Designing a minibinder for a Gemella NifU domain protein

The target is the NIF system FeS cluster assembly NifU C-terminal domain-containing protein from Gemella.

Target sequence: MNKEYYETVDKIKFELEKIRPKLIKDGGNIEFINFKNGILKIRFLGECAHCELSHITLKYAIEKTIVEKIPEVNKVIEVKMSVV

Starting binder: SLDDENNYLDIGIEIDGKALVVRIFPSGKYEVFEHAGASKKTKKKWKKHLDKFIKFAKEEKDELLKKGVKPSELREYSEYHPELWDKANEKVLN

The two are predicted to dock like this:
Amino acid sequence: MNKEYYETVDKIKFELEKIRPKLIKDGGNIEFINFKNGILKIRFLGECAHCELSHITLKYAIEKTIVEKIPEVNKVIEVKMSVV
Amino acid sequence: SLDDENNYLDIGIEIDGKALVVRIFPSGKYEVFEHAGASKKTKKKWKKHLDKFIKFAKEEKDELLKKGVKPSELREYSEYHPELWDKANEKVLN
Repeated sequence: MNKEYYETVDKIKFELEKIRPKLIKDGGNIEFINFKNGILKIRFLGECAHCELSHITLKYAIEKTIVEKIPEVNKVIEVKMSVV
Repeated sequence: SLDDENNYLDIGIEIDGKALVVRIFPSGKYEVFEHAGASKKTKKKWKKHLDKFIKFAKEEKDELLKKGVKPSELREYSEYHPELWDKANEKVLN
């Protein structure tokens, strides 16, 4: 078990919780998927026919905030998933 | 409730850079999610291993509950324990 890893995940979750209310107001949500080797993977939830541009812009804004505040995070990747 | 919509354990396996995720609930109910844009070849590989993957996920969930992880703690468990996904990749794909 890696104490630094746990502390980094705590910081990530803290930043994601700060963002979540704004996403919920817009009919969306955000989900932590995985953090490994400096790469944070997230998933946007919510439905909109034109949301892809908003997701791209939002992902970069989130990445800037997280990388600025959490040095252990080098990159944020949006993962798009569908129910099988 | 035991199967509250937030009481799940997510476990993923990765093939050719794409992930298949099993979301397993305390009762043993599950949902399967796949990364968008996976090739037909990757989807075929996922289907080949899917039964084994679901079995693995159910066993891991049962083991965690037996060790005292509460249903409400399952989601956070996978977030703090990335080795669970590594174990899944090893056990399911090899």

All structures and binding outcomes here are computed predictions, with no measurements behind them.

1. Q: What do the binder substitutions R23E in strand 2 and P82I in helix 3 do?

A: Predicted affinity falls sharply, and the starting design remains the parent. R23 forms a salt bridge with target E31, and P82 rests on target Y5. The variant cannot be placed reliably; repulsion between the glutamates is one possible cause.

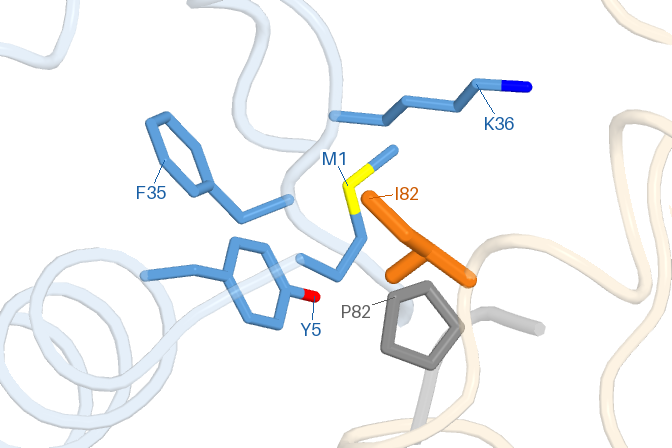
P82I near target M1, Y5, F35 and K36, with the old side chain gray, the new one orange and target residues blue. Here and below, any dashes link polar atoms that lie close in one sampled model; only those that persist from model to model count as bonds in the text.

2. Q: How does the design fare with E79S in helix 2 and D86Q in helix 3?

A: Predicted binding is about unchanged, so the parent stays. S79 replaces a salt bridge to target K13 with a hydrogen bond and keeps the contacts with target Y5 and F32. Q86 gives up the bridge to target K36. Neither charge pair seems essential here.

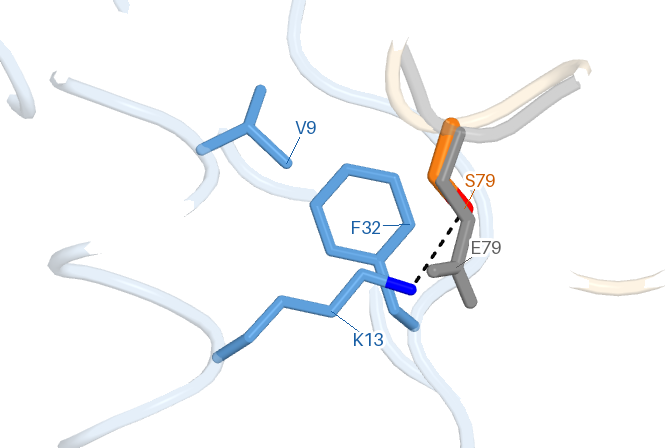
E79S beside target V9, K13 and F32.

3. Q: What if strand 3 takes V32F and F33R?

A: This design scores below the parent and is dropped. V32 makes a backbone hydrogen bond with target V84, while F33 lies against target R43, M81 and V83. The new pose is uncertain, but an arginine beside target R43 might be repelled.

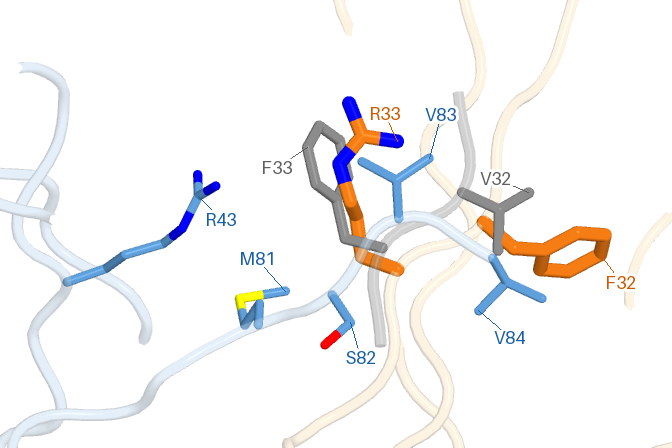
V32F and F33R with target R43 and M81 through V84.

4. Q: What follows from H35M in strand 3, Y80W in helix 2 and D86Q?

A: Computed binding goes down steeply, and none is kept. H35 contacts target V79; Y80 nestles against target Y6, V9, D10 and K13 and hydrogen-bonds to D10. Tryptophan may fit that helical surface poorly, though three substitutions and no dependable pose leave the cause open.

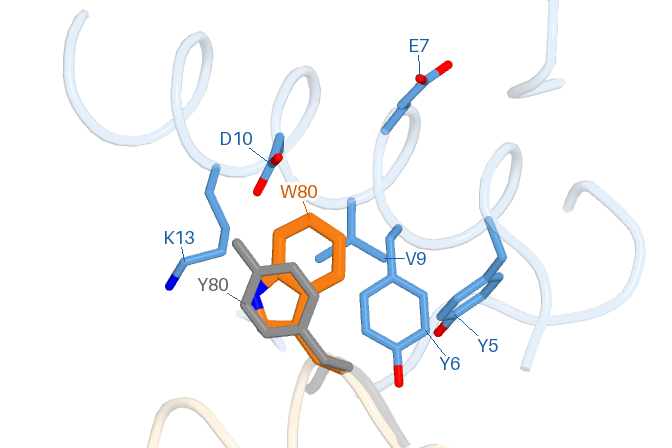
Y80W laid onto the parent's pose, near target Y6, V9, D10 and K13.

5. Q: And E34T with H35W, both in strand 3?

A: Predicted affinity holds roughly level, and the parent stays. Residue 34's backbone partner moves from target S82 to K80, and residue 35's packing from target V79 to I77. Binder K47 also reaches target V84. The strand can apparently slide by two residues at little cost.

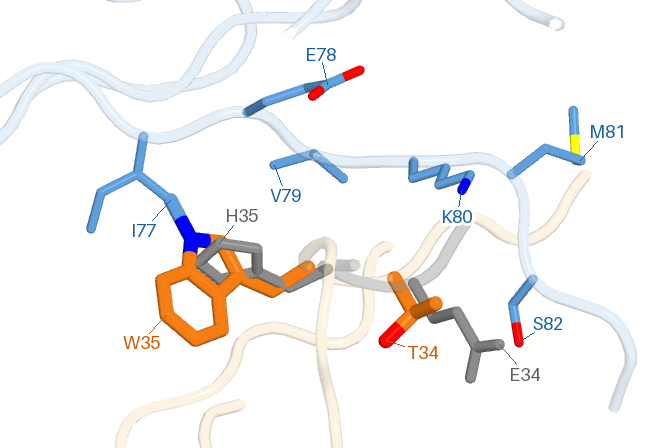
E34T and H35W along target I77 through S82, with the old binder laid onto the new pose.

6. Q: What about H35E together with N89D in helix 3?

A: Predicted affinity rises, making this the parent. E35 only grazes target V79, where histidine had packed, and residue 89 has no lasting contact in either form. These contacts do not explain the gain.

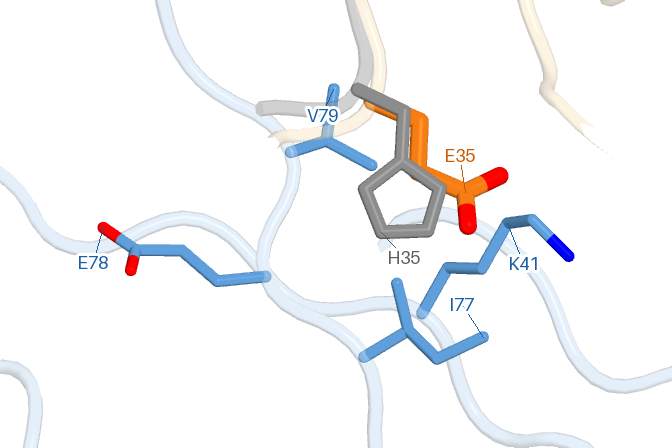
H35E near target K41, I77, E78 and V79, with the old binder laid onto the new pose.

7. Q: What happens with V21L in strand 2 and D86W?

A: Predicted binding is greatly reduced, and both are discarded. V21 has no stable target contact in this parent, while D86 pairs with target K36. No reliable pose emerges. Since design 2 tolerates losing that bridge, added bulk at either site is a likelier cause than lost charge.

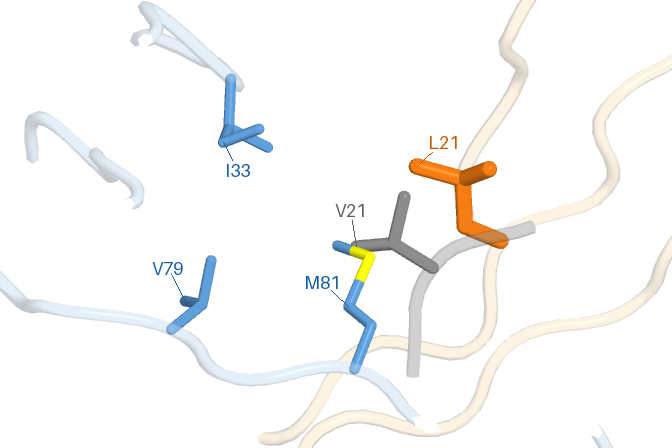
V21L with target I33, V79 and M81.

8. Q: How do A36S and G37N, in the loop after strand 3, compare?

A: They score far below the parent, which stands. A36 leans on target K80, and G37 has no steady partner. The variant's placement is unresolved; perhaps the loop needs small residues or glycine's flexibility.

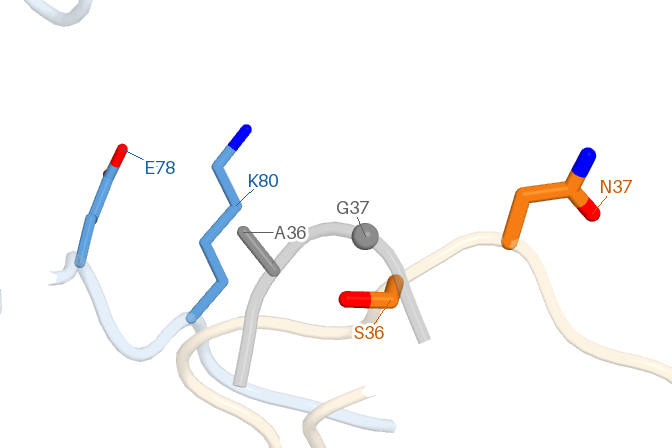
A36S and G37N laid onto the parent's pose, beside target E78 and K80.

9. Q: What comes of E34D, Y80F and, in the adjoining loop, H81F?

A: Predicted affinity is lower, so the parent stays. The binder sits differently, losing Y80's packing and hydrogen bond to target D10, along with the light touches of E34 on target K80 and S82 and of H81 on target Y6. The missing tyrosine hydroxyl may matter, but it is not tested alone.

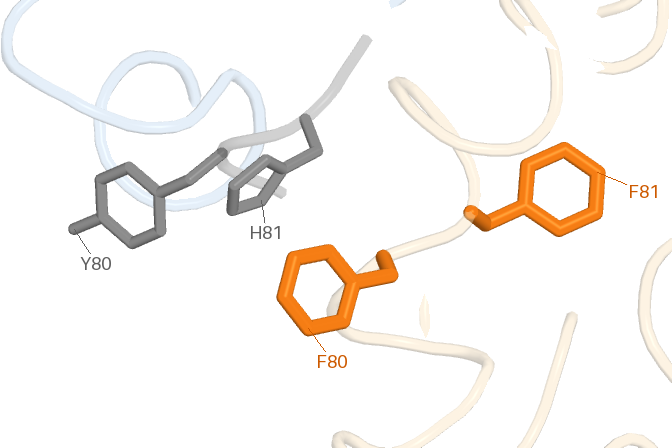
Y80F and H81F, with the old binder laid onto the new pose and no target residues drawn.

10. Q: Suppose strand 3 carries F33V and E35K?

A: Computed binding goes far down, and neither is retained. F33 packs against target R43 and M81, and E35 skims target V79. The variant has no trustworthy pose. Valine may cover too little surface, and the charge reversal may also contribute.

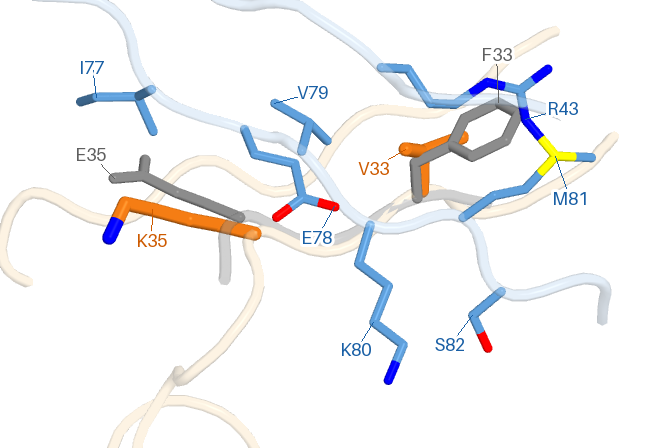
F33V and E35K with target R43 and I77 through S82.

11. Q: What is the effect of Y8H in strand 1, V32E and E79I?

A: Predicted affinity is much lower, and the parent remains. The pose shifts, and H8 loses a faint contact with target E31, though E32 still lies on target V84 and bonds to its backbone. I79 merely brushes target Y6, giving up target Y5, K13 and F32. Serine preserves those partners in design 2, suggesting that position 79 prefers a polar side chain.

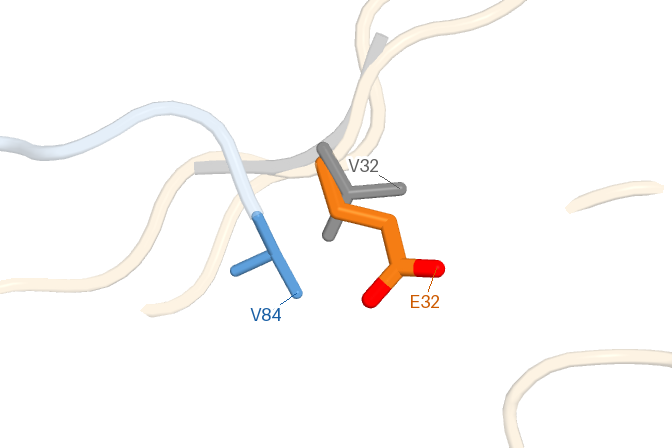
V32E beside target V84, with the old binder laid onto the new pose.

12. Q: What do W46F and F53L in helix 1 do?

A: Predicted binding is greatly improved, and this becomes the parent. Neither position had a steady target contact, and now F46 just grazes target V84. Elsewhere, binder V32 packs against target S82, binder E34 hydrogen-bonds to it, and binder K47 meets target V84. Smaller hydrophobic side chains may let the helix and strand settle against the target's tail.

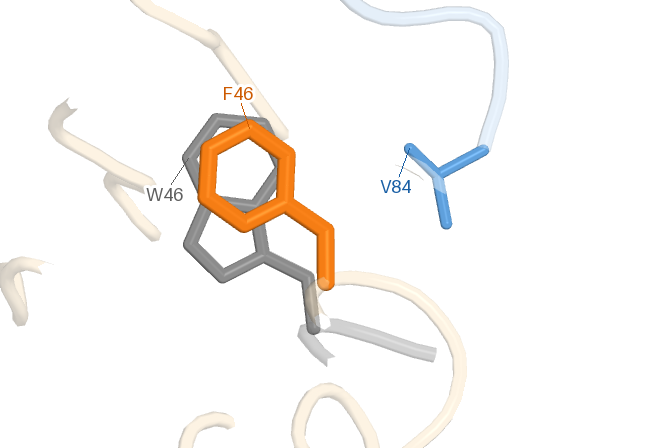
W46F near target V84.

13. Q: How about E5Y in a loop, with Y80R and P82E?

A: The design scores far below the parent and is set aside. Residue 5 stays off the target. R80 makes a salt bridge with target D10 and still contacts target Y6, but loses target V9 and approaches the like-charged K13. E82 keeps target Y5 but lacks proline's packing on target M1 and K36. The new bridge seems unable to offset these changes.

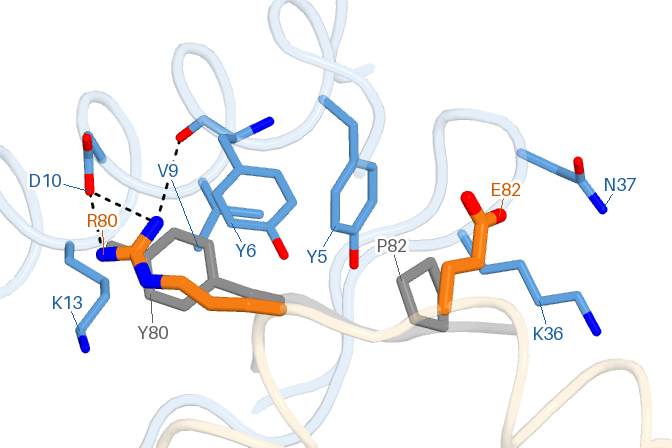
Y80R and P82E among target Y5, Y6, V9, D10, K13 and K36.

14. Q: Where do E31L in strand 3 and H49Y in helix 1 lead?

A: Predicted binding is essentially unchanged, and neither is adopted. L31 gains a hydrophobic contact with target M81, while binder V21 loses one with target I33, possibly an even trade. Residue 49 has no steady target contact either way.

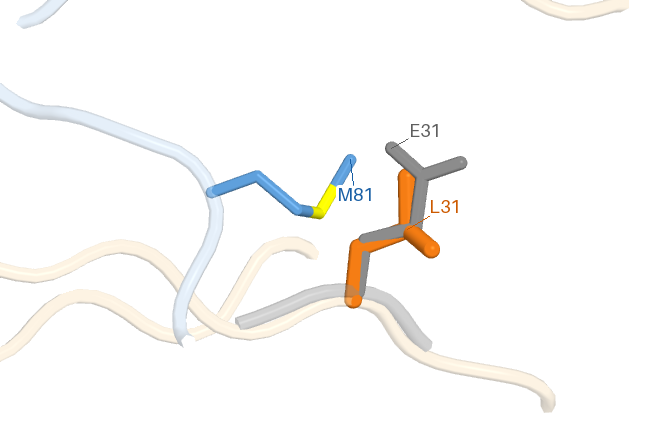
E31L beside target M81.

15. Q: What results from S27N in a loop, K58R in helix 1 and D89G?

A: Computed binding goes up, giving a new parent. Positions 27 and 58 remain without steady target contacts. G89 loses the salt bridge that D89 has by now formed with target K36, while binder E14 gains one with target K41. That indirect change may help, but no single substitution can be credited.

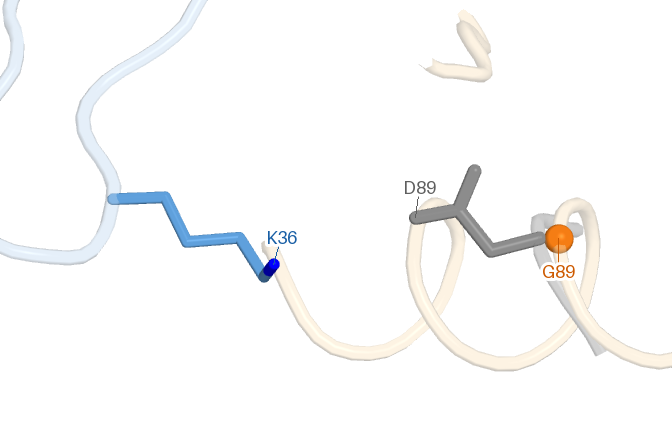
D89G near target K36.

16. Q: What of R23H, F33L and, in helix 3, E83Q?

A: Predicted affinity falls a long way, so the parent is kept. H23 only brushes target E31, without arginine's salt bridge. In a shifted pose, L33 touches target M81 and V83 but loses R43, V79 and K80, and binder V32 loses its backbone bond to target S82. These losses plausibly matter more than residue 83's vanished touch on target M1.

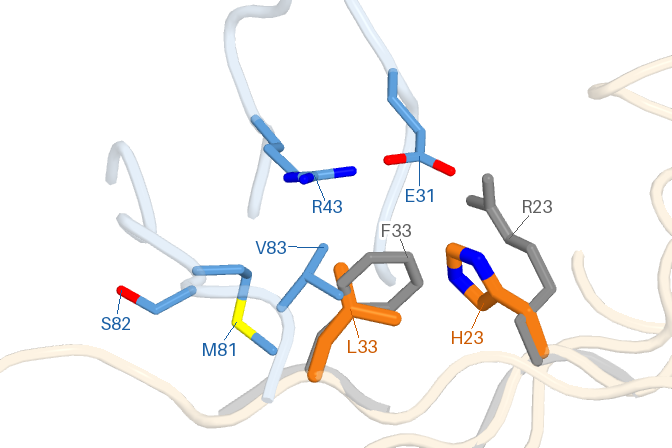
R23H and F33L near target E31, R43, M81, S82 and V83, with the old binder laid onto the new pose.

17. Q: How does a design with E34D, A36L and E83N do?

A: It scores about level with the parent, which stays. D34 preserves the hydrogen bonds to target K80 and S82. L36 still bonds to the backbone of target E78 and rests on target K80, while N83 loses only a marginal contact with target M1. Backbone pairing probably explains the tolerance, and position 36 evidently need not be small here.

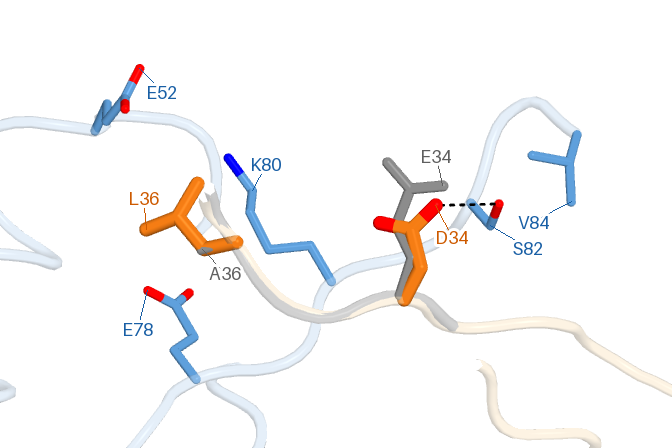
E34D and A36L with target E78, K80, S82 and V84.

The best overall is design 15, whose predicted affinity is far higher than the start's. It carries S27N, H35E, W46F, F53L, K58R and N89G.

Final binder: SLDDENNYLDIGIEIDGKALVVRIFPNGKYEVFEEAGASKKTKKKFKKHLDKLIKFAREEKDELLKKGVKPSELREYSEYHPELWDKAGEKVLN

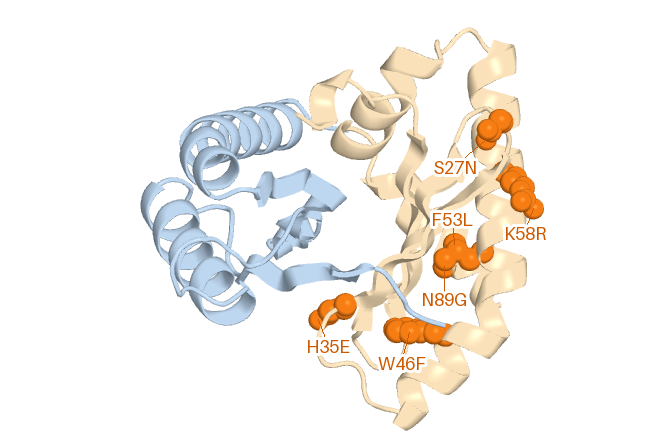
The final complex, with the target pale blue, the binder pale orange and side chains that differ from the start as orange spheres.

The predictions favor a binder whose residues 32, 34 and 36 pair backbone to backbone with target S82, K80 and E78, with some freedom in the side chains at 34 through 36. They favor an aromatic F33 against target R43 and M81, a positive R23 facing target E31, and an acidic E14 facing target K41. On the target's helix, they favor a polar binder residue at 79 near target K13, and tyrosine at 80 to combine packing with a hydrogen bond to target D10. Binder P82 rests nearby on target Y5, and the smaller hydrophobic pair F46 and L53 appears to help indirectly.

Designs that replace binder R23, F33, Y80 or P82 all have lower predicted affinity, as do those with A36S plus G37N, V21L plus D86W, or the set containing E79I. These changes are best avoided, although each comes with other substitutions and its individual cost remains an inference.